# Shaping a nanobody against a Mor transcription activator domain

The target, from a Mor transcription activator domain-containing protein of the Terrabacteria group: MSYIRAIDVLPEELIDKIQNYVDGEYIYIPRKEVNRKAWGEMTKSKEEIAARNMEIYKKYKSGVSITSLSEVYYLSPKSIQKIIAKIKAENK

The starting nanobody: QVQLVESGGGLVQPGGSLRLSCAASGFTFSRYLMNWYRQVPGQGLEWVTSINNKGKTIYADSVKGRFTVSRDNPKSTVSLQMNSLKPEDTGVYYCMAQPLEGGPSYHWGQGTQVTVSS

The predicted pose of the binder on its target:
Amino acid sequence: MSYIRAIDVLPEELIDKIQNYVDGEYIYIPRKEVNRKAWGEMTKSKEEIAARNMEIYKKYKSGVSITSLSEVYYLSPKSIQKIIAKIKAENK
Amino acid sequence: QVQLVESGGGLVQPGGSLRLSCAASGFTFSRYLMNWYRQVPGQGLEWVTSINNKGKTIYADSVKGRFTVSRDNPKSTVSLQMNSLKPEDTGVYYCMAQPLEGGPSYHWGQGTQVTVSS
Repeated sequence: MSYIRAIDVLPEELIDKIQNYVDGEYIYIPRKEVNRKAWGEMTKSKEEIAARNMEIYKKYKSGVSITSLSEVYYLSPKSIQKIIAKIKAENK
Repeated sequence: QVQLVESGGGLVQPGGSLRLSCAASGFTFSRYLMNWYRQVPGQGLEWVTSINNKGKTIYADSVKGRFTVSRDNPKSTVSLQMNSLKPEDTGVYYCMAQPLEGGPSYHWGQGTQVTVSS
């Protein structure tokens, strides 16, 4: 079986961040020259929102207030609260 | 081609200061939340600070009051002024661009080493 180990080609910090989305699994990294907007554009958007929401949660855990997150991300305080509550529930 | 290039890292004594810079190209800089992250040896990637396209900033508690992030949208640069540096600030500092609106991808720099040691 032939594959590229992430630790051989990526910085540790990037690997750690990838592990917030995919941990202990194989992933395909597409070539940069592909800009195809395929059938999965809606799915890609959901993945982008999930990634943003995880970053919001981590910043909250690092001490950032809901008000400050609201101002920085252009999301209502209620939206920030829902994001935090949902991720807390998923982490149980 | 998207690029983020950090510079300004180095060796400094405790209590000293450094200023990091991140030069961005290949994307619409003003549509991105700009972030600094650091890898502390033996620990995971730690978020340090963010600055949105209108200059609103947020900081991790561990650096609040000592670090100041700024951006220059016309020049597509982000800077991190680090004052009162401590040995625990030692690490590789990465610039990261995160889309504020739905968009293609996050972009990462290569990192710059900061070492705080007597």

The site is largely helical. Nanobody Leu33 and Ile58 rest against target Val72, while Trp47 covers target Lys59, Ser62 and Val64. Nanobody Asn35 and Ser50 hydrogen-bond to target Lys59, and Tyr37 to target Glu55. The binding loops CDR2 and CDR3 both reach target Tyr74.

All structures and effects on binding here are a prediction model's estimates, not measurements. Numbering is sequential along each chain, and residues belong to the nanobody unless marked as the target's. Each candidate is made from, and compared with, the working design, meaning the best so far.

## The loops around target Tyr74

What does Asn53Ile/Leu100Met do? Predicted affinity decreases, so the starting design stays. In CDR3, Met100 adds target Tyr21 and Tyr73 to leucine's contact with target Tyr74. In CDR2, Ile53 touches target Asn20 and Tyr74 but cannot keep asparagine's hydrogen bond to that tyrosine, and Asn52 loses its bond there too. The extra packing may not repay these polar losses.

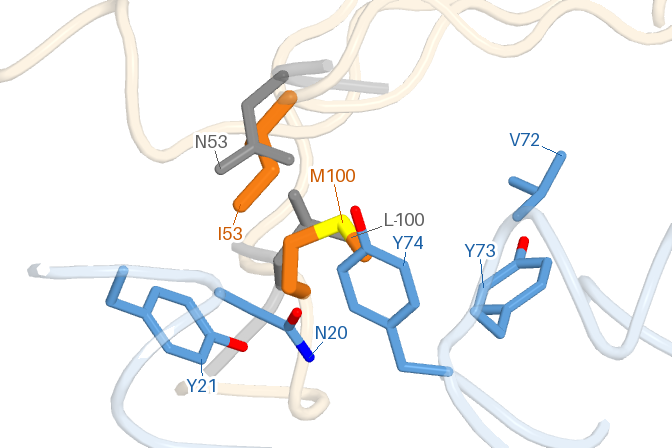
Asn53Ile/Leu100Met near target Asn20, Tyr21, Tyr73 and Tyr74, with old side chains gray, new ones orange and target residues blue. Dashes in these pictures mark polar contacts in a single prediction; the text goes by what most predictions agree on, which may be fewer bonds.

How does Asn53Asp/Pro99Arg fare? It is a better predicted binder and becomes the working design. Asp53 keeps the packing and hydrogen bond with target Tyr74, whose hydroxyl is a natural partner for a carboxylate. CDR3 position 99 has no lasting contact before or after, yet Leu100 gains target Tyr73, and Pro104 gains target Glu48 and Ile49. Removing a proline may let the loop settle differently, though either replacement could be responsible.

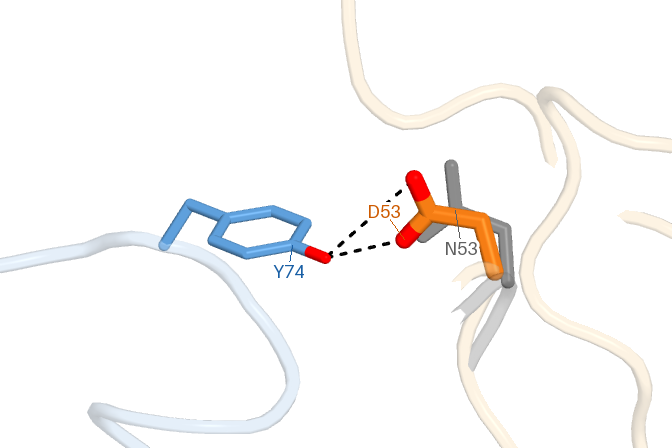
Asn53Asp beside target Tyr74.

What follows from Lys54Arg/Glu101Phe? Predicted affinity is about the same, and neither is kept. Lys54 only grazes target Tyr74, whereas arginine hydrogen-bonds to it and forms a salt bridge with target Glu13. Phe101 meets target Pro11 and Tyr74, where glutamate had no steady partner. Asn52 loses its bond to target Tyr74, perhaps offsetting these gains.

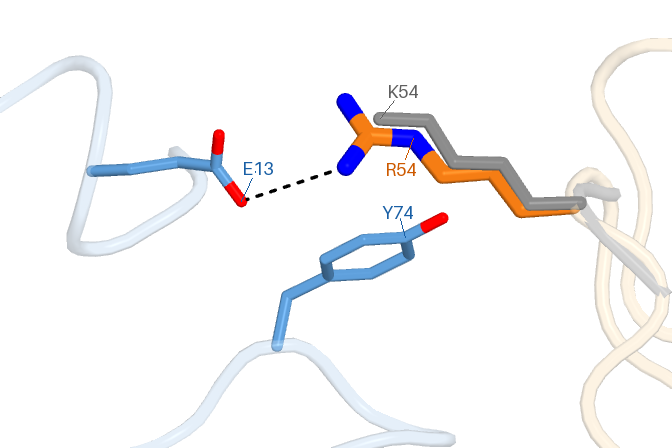
Lys54Arg with target Glu13 and Tyr74.

Does Met96Asn/Pro104Asn matter in CDR3? Predicted binding hardly changes, and the working design stands. Neither residue at 96 holds a target contact. Asn104 merely brushes target Glu48, giving up proline's packing against target Glu48 and Ile49, so that packing seems dispensable.

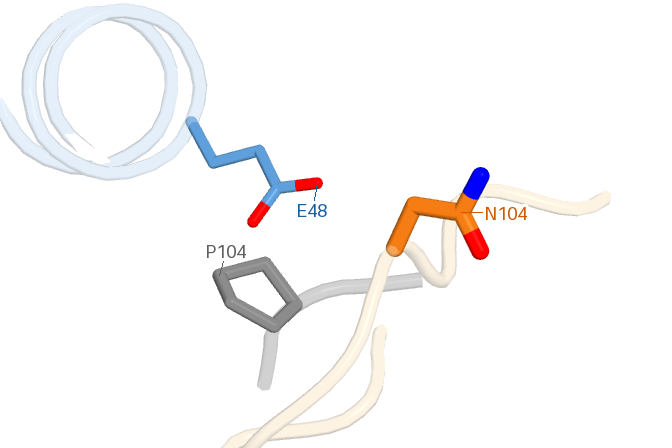
Pro104Asn near target Glu48.

## The surface around target Lys59 and Val72

What happens with Asn52Lys/Ile58Thr in CDR2? Predicted affinity decreases sharply, and the pair is dropped. The model finds no reliable placement, so only the old contacts offer clues. Asn52 hydrogen-bonds to target Tyr74 and to the backbone of target Glu71 and Val72, while Ile58 covers target Val64, Ser68 and Val72. Lysine may be too long for the first role, and threonine too small and polar for the second.

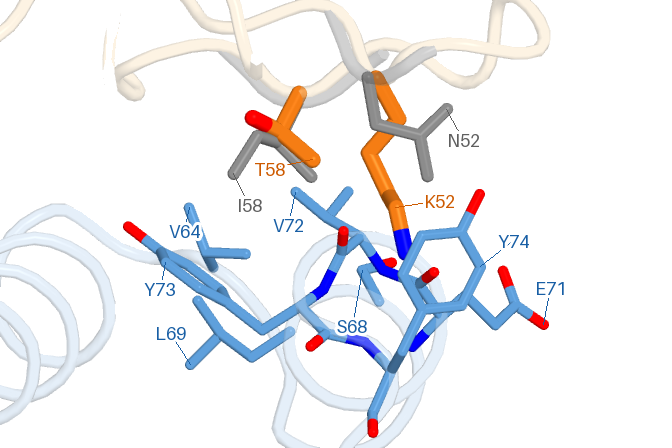
Asn52Lys/Ile58Thr laid onto the earlier pose, near target Val64, Ser68, Glu71, Val72 and Tyr74.

How does Asn35Met/Tyr106Phe compare? It is a far poorer predicted binder and is set aside, with no trustworthy pose. Methionine cannot reproduce the hydrogen bond from Asn35, in CDR1, to target Lys59. Phenylalanine lacks the hydroxyl that lets Tyr106, in CDR3, bond to the backbone of target Arg52. This candidate cannot separate the two losses.

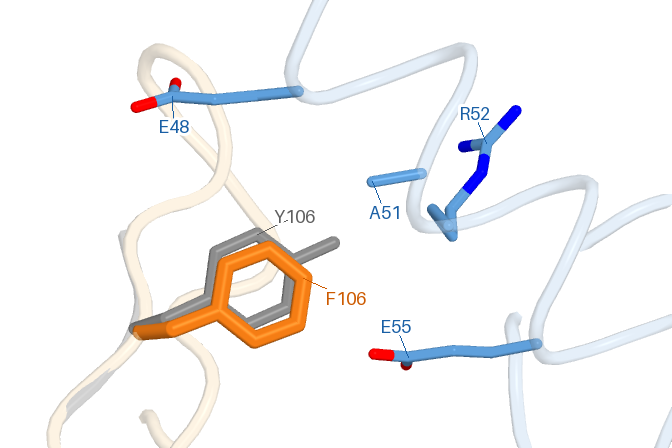
Tyr106Phe laid onto the earlier pose, near target Ala51, Arg52 and Glu55.

What is the effect of Ile58Val/Leu100Val? The pair is predicted to impair binding severely and is discarded. The complex cannot be modelled with confidence. Each valine is one carbon smaller than the residue it replaces, which might loosen both Ile58's fit against target Val64, Ser68 and Val72 and Leu100's against target Tyr73 and Tyr74.

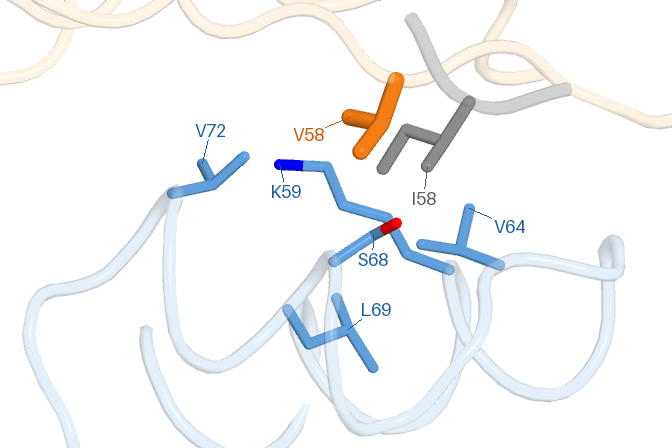
Ile58Val near target Val64, Ser68 and Val72.

Where does Leu33Phe/Tyr106Ala lead? Predicted affinity falls steeply, so the working design stays. In CDR1, Phe33 touches target Val72 and Tyr73 as leucine does, but Ala106 loses the bond to target Arg52 and finds no substitute. The nanobody shifts, separating Asn35 and Ser50 from target Lys59, and Leu100 from target Tyr73. Added bulk at 33, the missing ring at 106, or both could unseat it.

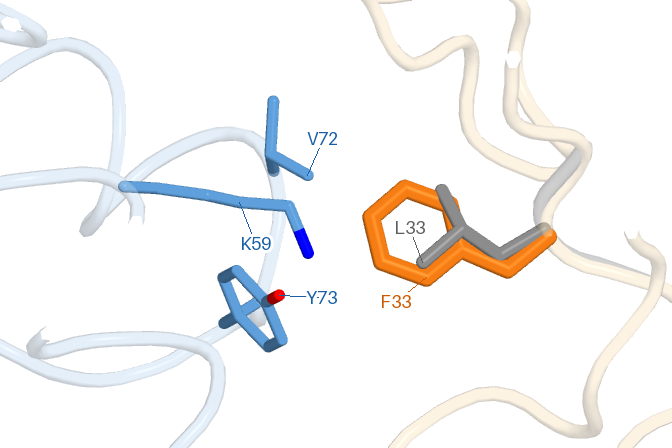
Leu33Phe with target Lys59, Val72 and Tyr73.

What about Asn52Tyr/Lys56Asn in CDR2? This is a much poorer predicted binder and goes no further. No dependable pose emerges. A tyrosine ring may not fit where Asn52 bonds to the target backbone, and asparagine lacks the charge behind Lys56's salt bridge with target Glu71. Both candidates that replace Asn52 lose the pose, although each carries a second change.

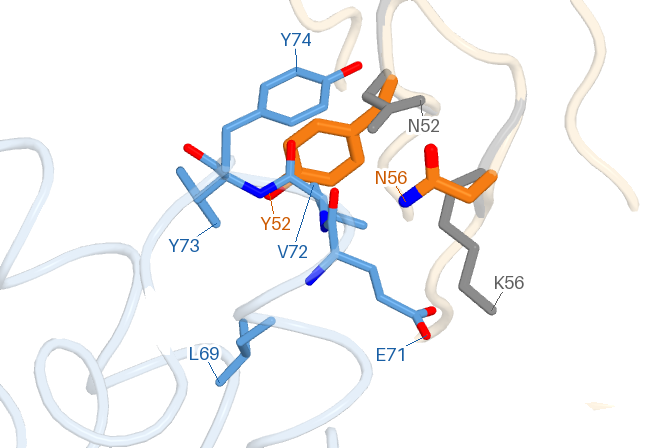
Asn52Tyr/Lys56Asn laid onto the earlier pose, near target Glu71, Val72 and Tyr74.

What comes of Leu33Trp/Leu100Ala? Predicted affinity decreases greatly, and both are rejected. Trp33 trades target Val72 for Tyr74 while keeping Tyr73, and Ala100 no longer reaches either tyrosine. In the shifted pose, Gln98 gains a hydrogen bond to target Glu55, but Asn35 parts from target Lys59, Asn52 from the backbone of target Glu71, and Pro104 from target Ile49. Both aromatics tried at 33 accompany a displaced nanobody, hinting at limited room.

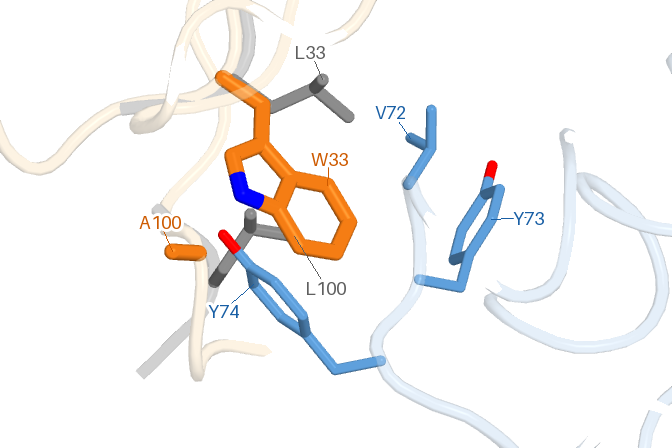
Leu33Trp/Leu100Ala with target Val72, Tyr73 and Tyr74.

## CDR3 along the target's charged helix, and the CDR2 edge

What does Pro104Phe/Ser105Gly change? Predicted affinity holds roughly level, and the pair is not adopted. Phe104 packs against target Glu48 and Arg52 instead of Glu48 and Ile49, and its backbone hydrogen-bonds to target Glu48. Position 105 stays out of steady contact. With proline, asparagine and phenylalanine faring alike, 104 looks permissive.

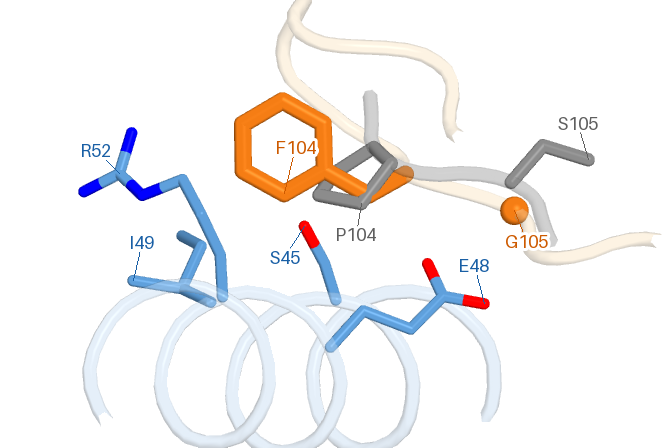
Pro104Phe/Ser105Gly near target Glu48, Ile49 and Arg52.

How does Asp53Glu/Tyr59Met perform in CDR2? It is predicted to impair binding and is left behind. Glu53 preserves the hydrogen bond and packing with target Tyr74, and Met59, like tyrosine, only skims target Val64. These contacts do not explain the decrease, though elsewhere Asn35 loses target Lys59 and Pro104 loses target Ile49.

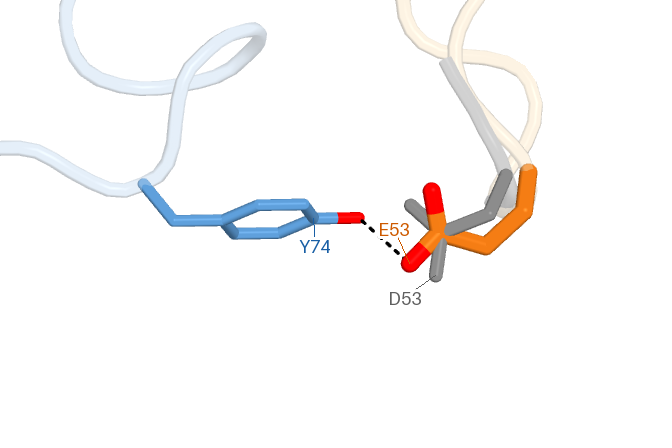
Asp53Glu beside target Tyr74.

What results from Lys56Ile/Gln98Glu? Predicted affinity increases, making this the working design. Ile56 keeps the packing against target Glu71 and Val72 but gives up the salt bridge. In CDR3, Gln98 scarcely reaches target Arg52 and Tyr73, whereas Glu98 forms a salt bridge with target Lys59 and hydrogen-bonds to target Tyr73. These bonds plausibly outweigh the nearby like charge of target Glu55, along with the lost links from Ser50 to target Lys59 and Pro104 to target Ile49.

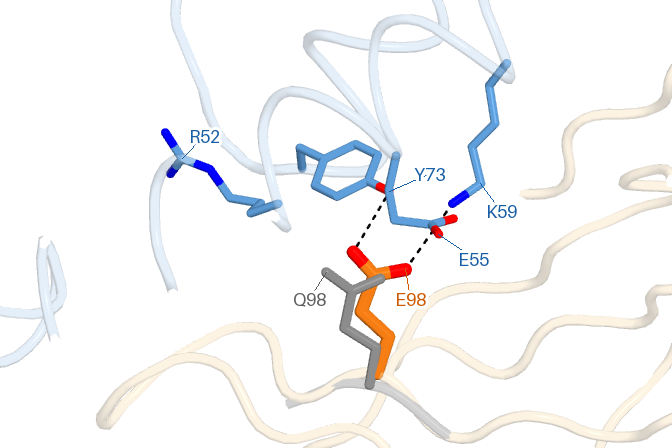
Gln98Glu among target Arg52, Glu55, Lys59 and Tyr73.

What does Ile56Leu/Tyr106Phe do? It is a better predicted binder, and both replacements carry forward. Leu56 retains target Glu71 but not Val72, and Ile58 slips off target Ser68. Phe106 keeps tyrosine's contact with target Ala51 and packs against target Arg52 instead of bonding to its backbone. The hydroxyl is thus unnecessary here, which casts suspicion on Asn35Met in the earlier pairing, although the background differs.

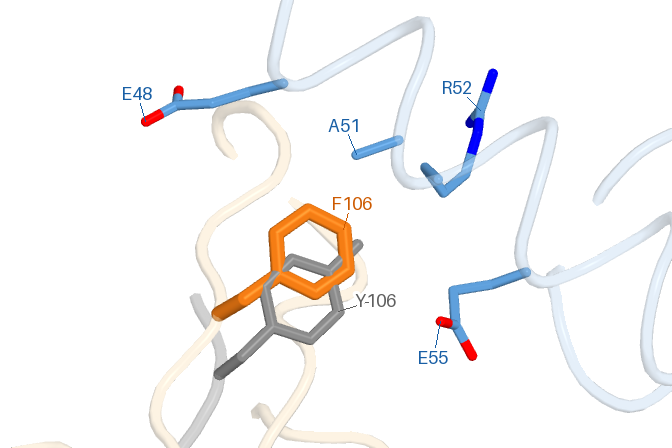
Tyr106Phe near target Ala51, Arg52 and Glu55.

How does Lys54Arg/Leu56Ile turn out? Predicted binding is essentially unchanged, so the working design remains. Arg54 again turns a glancing contact with target Tyr74 into packing and a hydrogen bond, while Ile56 touches target Val72 in place of Glu71. Extra contacts at 54 have now twice come without a net predicted gain.

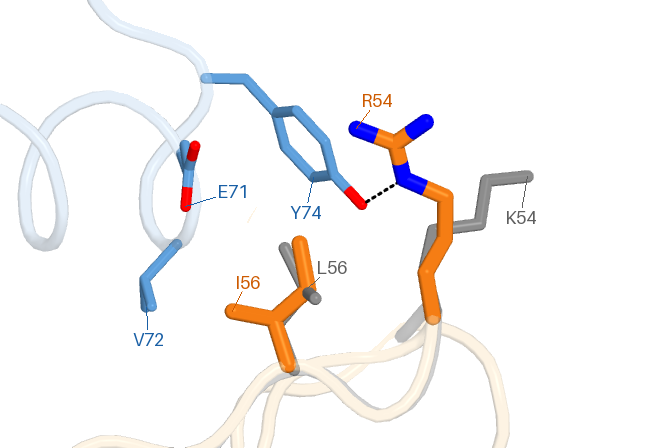
Lys54Arg/Leu56Ile with target Glu71, Val72 and Tyr74.

What happens with Asp53Tyr/Leu56Ile? Predicted affinity decreases, and neither is retained. Tyr53 loses aspartate's hydrogen bond and most of its contact with target Tyr74. Ile56 adds target Val72 to Glu71, and Asn52 regains the backbone of target Glu71. Since Ile56 is tolerated in the previous candidate, the bulky ring at 53 is the likelier cause.

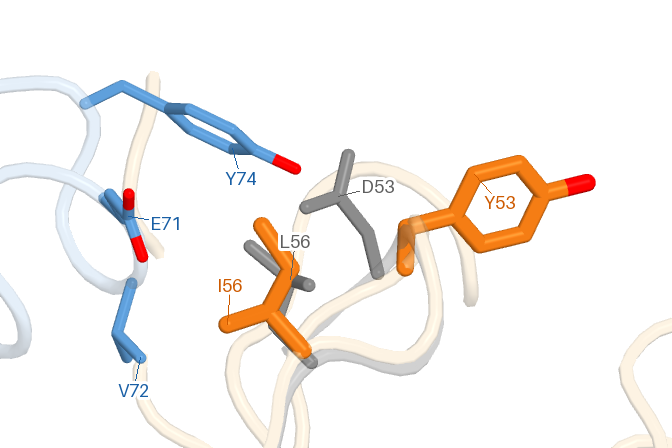
Asp53Tyr/Leu56Ile with target Glu71, Val72 and Tyr74.

What is the effect of Glu101Phe/Gly103Arg in CDR3? The pair is predicted to improve binding and becomes the working design. Neither old residue has a steady target contact. Now Phe101 packs against target Tyr74, Arg103 forms a salt bridge with target Glu48, and Ile58 gains target Lys59. Phe101 brings no net gain when paired with Lys54Arg, so the new charge pair may matter more, but no candidate isolates it.

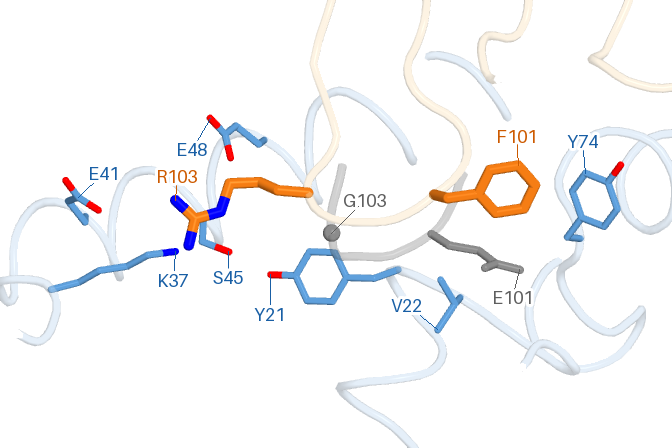
Glu101Phe/Gly103Arg near target Tyr21, Glu48 and Tyr74.

## What this target wants

The best design overall carries Asn53Asp/Lys56Leu/Gln98Glu/Pro99Arg/Glu101Phe/Gly103Arg/Tyr106Phe. It is a far better predicted binder than the start, with a confidently modelled interface.

Its sequence: QVQLVESGGGLVQPGGSLRLSCAASGFTFSRYLMNWYRQVPGQGLEWVTSINDKGLTIYADSVKGRFTVSRDNPKSTVSLQMNSLKPEDTGVYYCMAERLFGRPSFHWGQGTQVTVSS

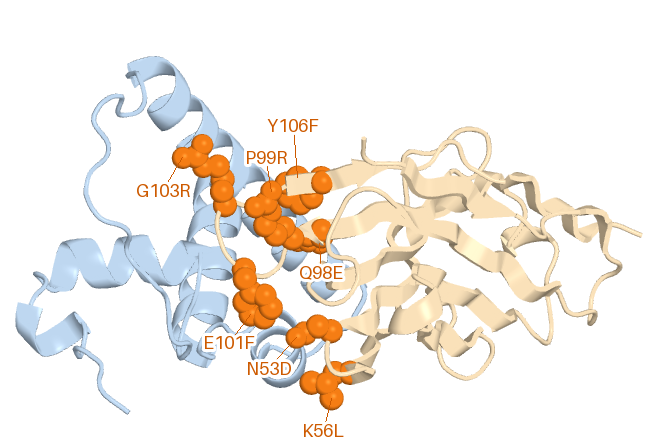
The final complex, with the target pale blue, the nanobody pale orange and side chains that differ from the start as orange spheres.

Because replacements come in pairs, single-position preferences are inferences. The predictions favor well-fitted aliphatic side chains around target Val64, Val72, Tyr73 and Tyr74, supplied by Leu33, Ile58 and Leu100. They favor short polar residues alongside: Asn35 for target Lys59, Asn52 for the backbone of target Val72, and Asp53 for target Tyr74. Framework Tyr37, Trp47 and Asp61 also contact the target but are never varied.

In CDR3, the predictions favor charges opposite to the target's, with Glu98 facing target Lys59 and Arg103 facing target Glu48, plus a ring at 106 against target Ala51 and Arg52. Position 56 accepts a hydrophobic side chain, while 54 and 104 appear tolerant.

The models argue against aromatics at 33, smaller residues at 58 or 100, alanine at 106, replacing Asn35 or Asn52, and longer or hydrophobic residues at 53. New contacts appear most useful when they leave this central arrangement in place.